# Shaping a minibinder against PncC

Our target is PncC, a bacterial nicotinamide-nucleotide amidohydrolase. The site spans two helices, the edge of a neighboring strand and the residues near the C-terminus.

The target sequence: MAFPGRGFAGADPIMKEKKEKANLVDDLSRKVLAEARAGGLTISCAESCTGGLLAGAITDIAGSSDVFAGGVISYSNRSKSMVLKVPKELIREHGAVSEECALAMARGAMDLFESDVACSVTGIAGPGGATPGKPVGLVWFALVSRSGGKTFAEFFKGNRRAIREMAVVFALTEMVAALKRARGVGHAG

Our starting minibinder, 65 residues long: MREEVYRAYIIALDEIERNYRRRPRGSFADLEESYRRVAREFLEMLENGSSDEEIIEMAERLPER

Computed backbone of the complex, before any changes:
């Protein structure tokens, strides 16, 4: 198959790869927004290791403000407690990279932004930050709605950039699924 | 070539939704697990350096499982 980036001036391979990844993230973000709109639902997020990349992906799509209420970059333990109301005792007992913390972060965002669905991401993008039982690449996610929440742990290989990018793709994919579920709960035929 | 890989991923997600809608007693838990499975394997293959052809073949097969 011909390589379409060989036009005038030639495409930089690094720039082409970045554009193609952005296309995937844009497509997933469009799916998230479409599901939210179809269900009349609003969304929010709470990020740690992704540092705003998830909210950035969503807001890159024009018109996202119709359904995206906002997000928090709770990069420190203190900000998780102060802004998202994650109990300090929870972080002390389970750590910031944990099922319990991810769930509390997502509930905190849902409450703060009064959204119907919220997604949280907290993990270890590396190269440091591993602890016993929690290696680099461990990322916890939570998806919450009024009817409840689900948590997931994933382990991503790769460098810091790859781990963060994979976490965004995974989060967007899970948000699509969570919105389909939220649309179906209480659906009147 | 990566564009076709990413497109195959999106198509796989659409196929999962289509299969879910065709099931008489489809469960949102099954839909969610299928999305998670496809996402996990797709991202693992990308990072492990699998060929574009291998990733596309995986994306075409996984929705049928």
């Amino acid at each position: 198959m011909a390589f379409p980036g060989r036009g005038f001036a030639g495409a930089d391979p690094i720039m082409k790869e970045k554009k193609e990844k952005a296309n995937l993230v844009d497509d997933l973000s469009r799916k998230v927004l479409a599901e939210a709109r179809a269900g009349g639902l609003t969304i929010s997020c709470a990020e740690s290791c992704t540092g705003g990349l998830l909210a950035g992906a969503i807001t890159d799509i024009a018109g996202s403000s119709d359904v995206f209420a906002g997000g928090v970059i709770s990069y420190s333990n203190r900000s998780k407690s102060m802004v998202l109301k994650v109990p300090k005792e929870l972080i002390r007992e389970h750590g910031a990279v944990s099922e319990e913390c991810a769930l509390a972060m997502a509930r905190g965002a849902m409450d703060l932004f009064e959204s119907d669905v919220a997604c949280s991401v907290t993990g270890i993008a590396g190269p440091g930050g591993a602890t016993p039982g929690k290696p680099v690449g461990l990322v916890w996610f939570a998806l919450v709605s009024r009817s409840g929440g689900k948590t997931f742990a994933e382990f991503f290989k790769g460098n810091r950039r790859a781990i963060r990018e994979m976490a965004v793709v995974f989060a967007l994919t899970e948000m699509v699924a969570a919105l389909k579920r939220a649309r179906g709960v209480g659906h009147a035929g | 070539m990566r564009e076709e890989v990413y497109r195959a991923y999106i198509i796989a997600l659409d196929e999962i939704e289509r299969n879910y809608r065709r099931r008489p007693r489809g469960s949102f838990a099954d839909l969610e697990e299928s999305y998670r499975r496809v996402a996990r394997e797709f991202l693992e293959m990308l990072e492990n350096g699998s060929s574009d052809e291998e990733i596309i073949e995986m994306a075409e097969r996984l929705p049928e499982r």

Every structure and outcome we discuss is computed, and none is measured.

At the outset, binder helix 1 lies against target L24, L28 and K31, while helix 2 follows the target helix from M166 to R181. Each round mutates the best design so far, which we call the template, and is compared with it.

## Along the target's C-terminal helix

We begin with E17S/F28H/A29L, which ranks far worse. Serine still touches target K180 but gives up the glutamate's salt bridge. F28 lay against target K180, R181 and G184, whereas neither H28 nor L29 finds a lasting partner. Either loss could matter, and we cannot separate them.

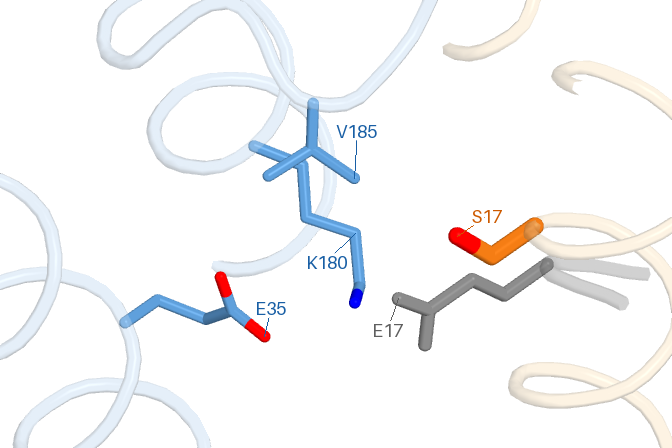
E17S beside target E35, K180 and V185, with the old side chain gray, the new one orange and the target's residues blue. Each close-up shows one of several predicted models, with close polar atoms joined by dashes; a bond that most other predictions lack is treated as absent in the text.

Round two, Y20F/F28L, is a large predicted loss. Y20 had no settled contact, and leucine shrinks the side chain that covered target K180 and R181. The mutant cannot be placed reliably, so we have no new contacts to explain the result.

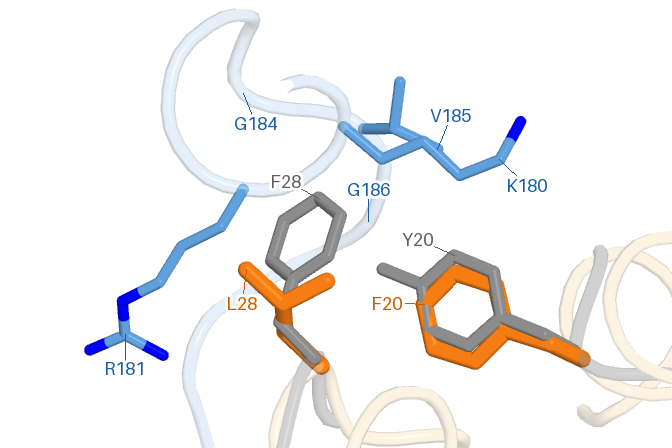
Y20F and F28L near target K180, R181 and V185.

Next, L31F/Y35H/A39M scores far below the template. F31 keeps its contact with target K180, and M39 adds target E174 to F170 and T173. But where Y35 spanned target T173, V176, A177 and K180, histidine reaches only T173. Losing that broad aromatic cover is a plausible cause, though the two bulkier neighbors may contribute.

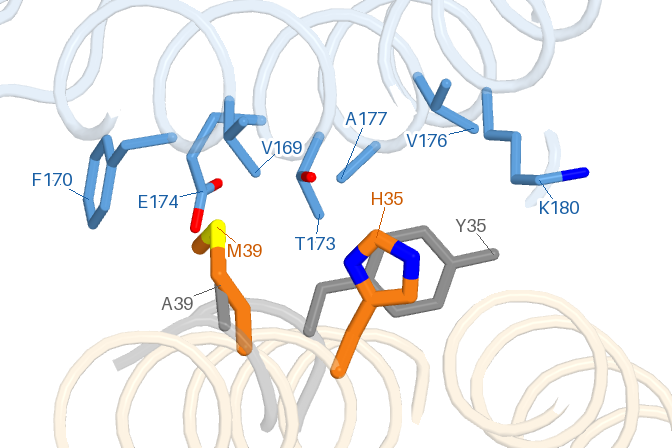
Y35H and A39M facing target F170, T173, V176 and A177.

Y6E/F28W, in round four, is predicted to bind much worse. Y6 touched target E20, K21 and L24; glutamate meets target N23 and L24, hydrogen bonding to the latter's backbone. Tryptophan retains target K180 and R181 but loses G184. These modest shifts do not readily explain so large a drop.

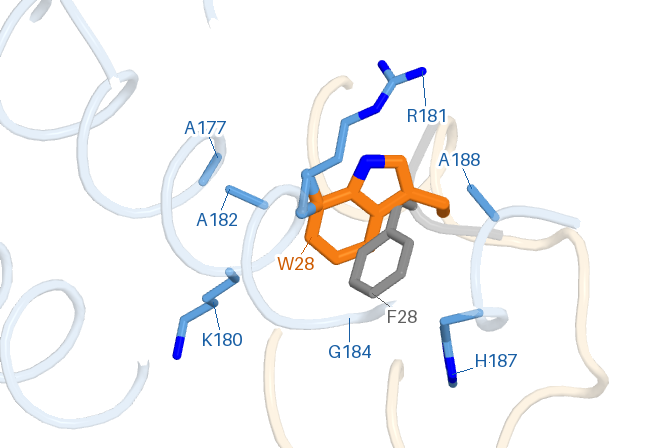
F28W among target K180, R181 and G184.

## The target's tail and strand edge

Round five brings Y20F/G26A, and it ranks far better. Neither position had a persistent contact before. Now F20 rests against target V185 and H187, and F20, A26 and the unchanged R23 all make backbone hydrogen bonds with target H187. Binder L43 also reaches target F156.

Perhaps the less polar ring suits the target's tail, while alanine stiffens the binder loop. Y20F also appeared in round two, so its company seems to matter. We carry both mutations forward.

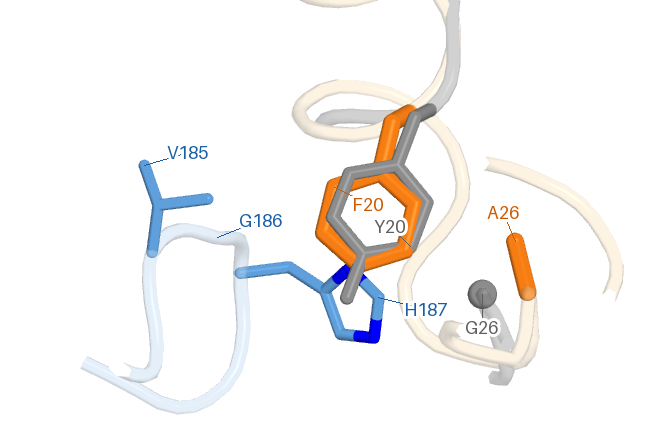
Y20F and G26A with target V185, G186 and H187.

On this template, E32R/A39Y/E47W is expected to hurt greatly. No dependable bound arrangement emerges, so we reason from the old contacts. E32 paired with target K150 and R181, which would probably repel arginine. A39 sat close to target F170 and T173, where tyrosine may not fit, and tryptophan adds bulk beside target K157 and M166.

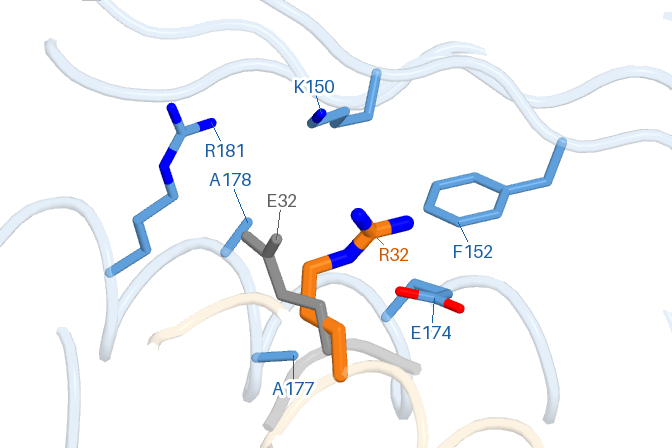
E32R near target K150, F152 and R181.

Round seven, E47A/S50H/E57A, is a predicted gain. E47 touched target K157, G158 and M166, and alanine keeps M166. Positions 50 and 57 stay off the interface, while binder E3 loses contact with target E20, removing a like-charge pairing. Shedding negative charge might help, but the contacts single out no cause. All three mutations join the template.

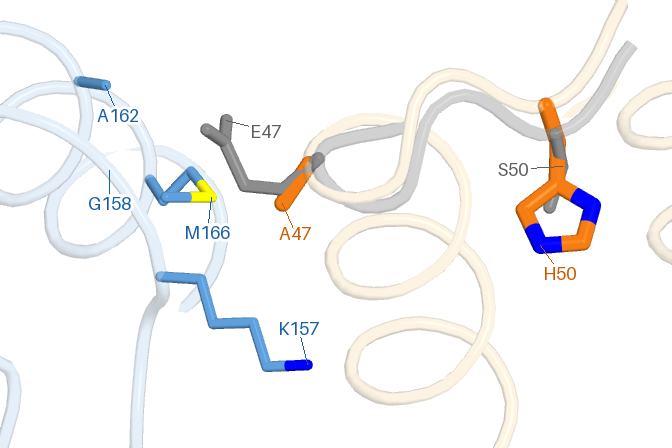
E47A and S50H with target K157, G158 and M166.

## Binder helix 1, the loop and helix 2

With Y9A/A26V, the design ranks far worse. Y9 lay against target L24 and L28 and hydrogen bonded to target T173, linking the two target helices. Alanine cannot span that gap, and branched valine may disturb the loop beside target H187. Both ideas are inferences, since the mutant's placement is uncertain.

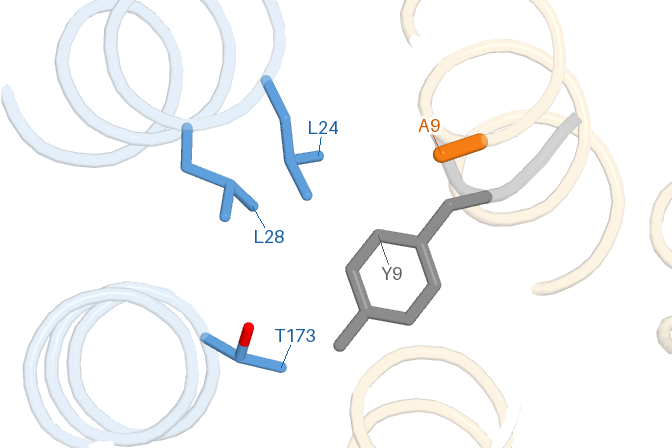
Y9A opposite target L24, L28 and T173.

Round nine, S27T/F28L, scores level with the template. Position 27 has no regular partner either way. Leucine keeps only target R181, giving up K180, G184 and V185, while binder F20 picks up target V185. Possibly the ring at 28 matters less once the tail is engaged. The template stays.

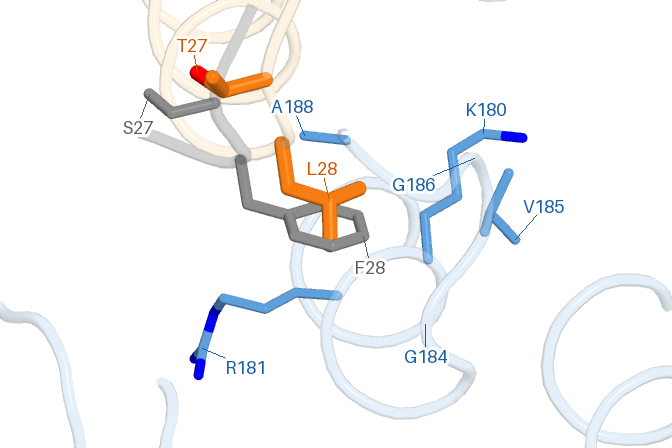
S27T and F28L near target K180, R181, G184 and V185.

F28Y/N48D leaves the ranking essentially unchanged. Tyrosine keeps target R181 and G184, loses K180 and hydrogen bonds to the backbone of target V185. D48 turns a glancing contact with target K157 into a salt bridge. Exposed polar pairs compete with water, which may be why we see no benefit, and neither mutation is kept.

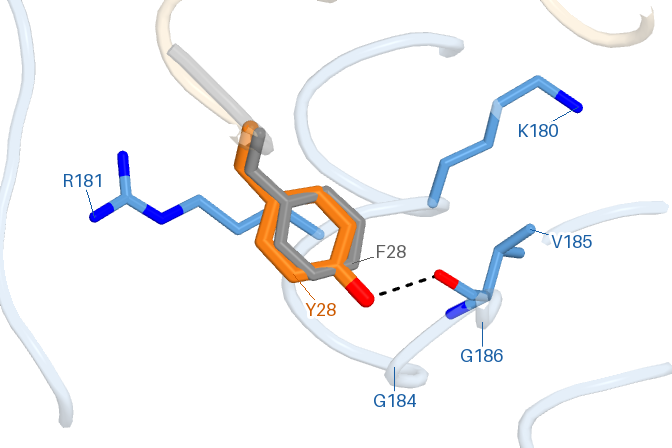
F28Y alongside target R181, G184 and V185.

In round eleven, F20Y/E32F is predicted to bind worse. Y20 still meets target H187 but loses G186. F32 spreads over target K150, F152, A177, A178 and R181, at the cost of the salt bridges to K150 and R181. Charge pairing may be worth more here than added surface, although the restored hydroxyl at 20 could also be responsible.

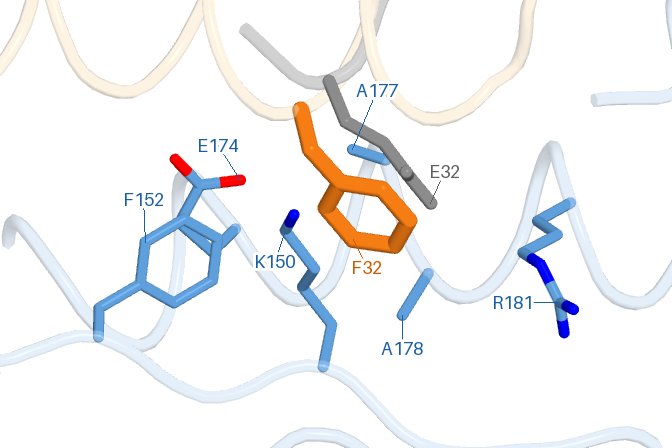
E32F among target K150, F152, A177 and R181.

Round twelve, E17D/F28L, scores above the template. The shorter aspartate preserves the salt bridge to target K180, without the glutamate's packing, and remains near target E35. Leucine again touches only target R181. Elsewhere, binder F20 gains target V185, and binder R21 and P24 form backbone hydrogen bonds with target A188 and H187, respectively.

Smaller side chains may let the tail settle closer. Since F28L with S27T was neutral, we might suspect E17D or the combination. Both go into the template.

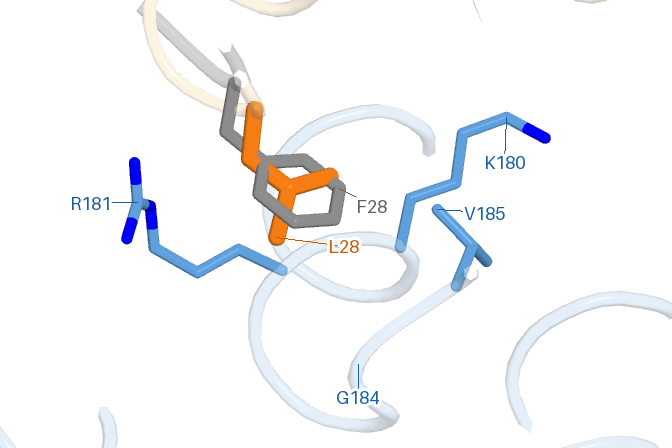
F28L beside target K180, R181, G184 and V185.

## Around target L24

Y6E/S27T/R37D ranks about the same. Like the tyrosine, E6 touches target L24, and it adds a hydrogen bond to that residue's backbone. Positions 27 and 37 remain clear of the target. Small contact gains elsewhere come with losses, of binder Y35 to target K180 and binder L43 to target F156. We keep the template.

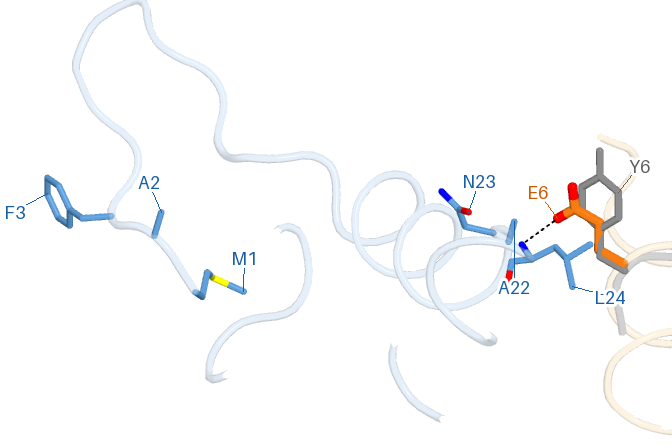
Y6E near target A22, N23 and L24.

Round fourteen, Y6E/S27T, is expected neither to help nor to hurt, and is also set aside. E6 makes the same contacts with target L24, and the comparison with round thirteen suggests R37D matters little. The tolerance of Y6E also points toward F28W as the trouble in round four, though the template was different then.

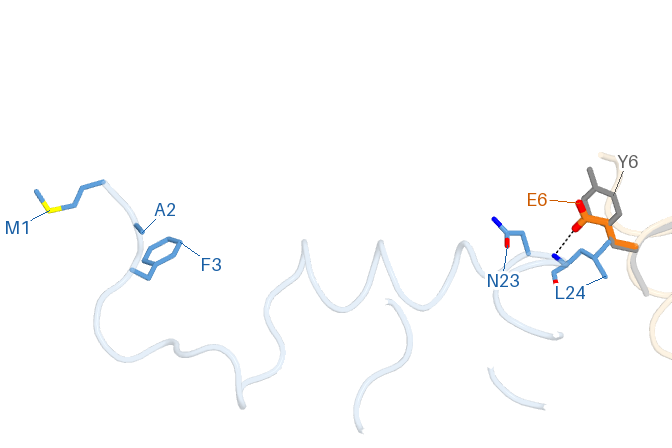
Y6E with target F3, N23 and L24.

For Y9F/A29D, predicted binding holds steady. Phenylalanine stays against target L24 and L28 but loses the hydrogen bond to target T173. D29 forms a salt bridge with target R181, which alanine only grazed. The ring at 9 may matter more than its hydroxyl, or the two mutations may cancel. Neither is adopted.

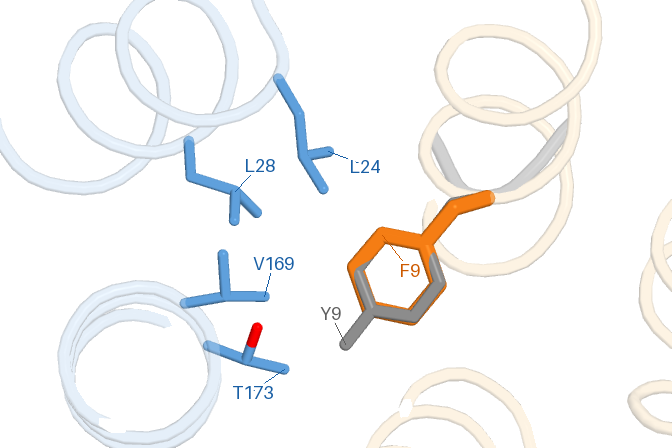
Y9F facing target L24, L28 and T173.

## The whole interface

Our best design is the one from round twelve, carrying E17D/Y20F/G26A/F28L/E47A/S50H/E57A. It ranks far better than the start, and its interface is predicted with confidence.

Its sequence: MREEVYRAYIIALDEIDRNFRRRPRASLADLEESYRRVAREFLEMLANGHSDEEIIAMAERLPER

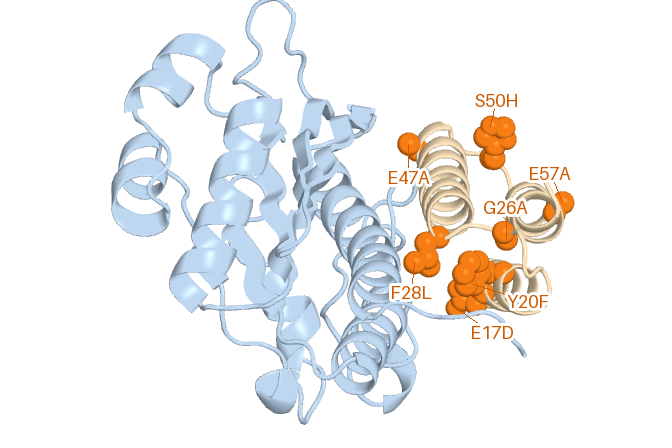
The final complex, with the target pale blue, the binder pale orange and the side chains that differ from the start as orange spheres.

So what does PncC want from a binder? The predictions favor a hydrophobic center: an aromatic ring at binder position 9 against target L24 and L28, tyrosine at 35 along target T173 to K180, and a small residue at 39. Binder I10, L13, F42 and L43 complete this surface, though none was varied.

Around that center, they favor acidic side chains facing the target's basic ones: binder D14 with target K31, D17 with target K180, and E32 with target K150 and R181. The largest predicted gain comes with phenylalanine at 20 and alanine at 26 together, as the binder engages the target's tail around H187. With that tail held, binder position 28 accepts leucine, phenylalanine or tyrosine.

The warnings are more tentative, because every loss involves several mutations. The predictions disfavor designs that remove the acid at 17 or 32, shrink the aromatic side chain at 9 or 35, or enlarge the alanine at 26 or 39. Extra salt bridges at the rim, from 29 or 48, bring no evident predicted gain.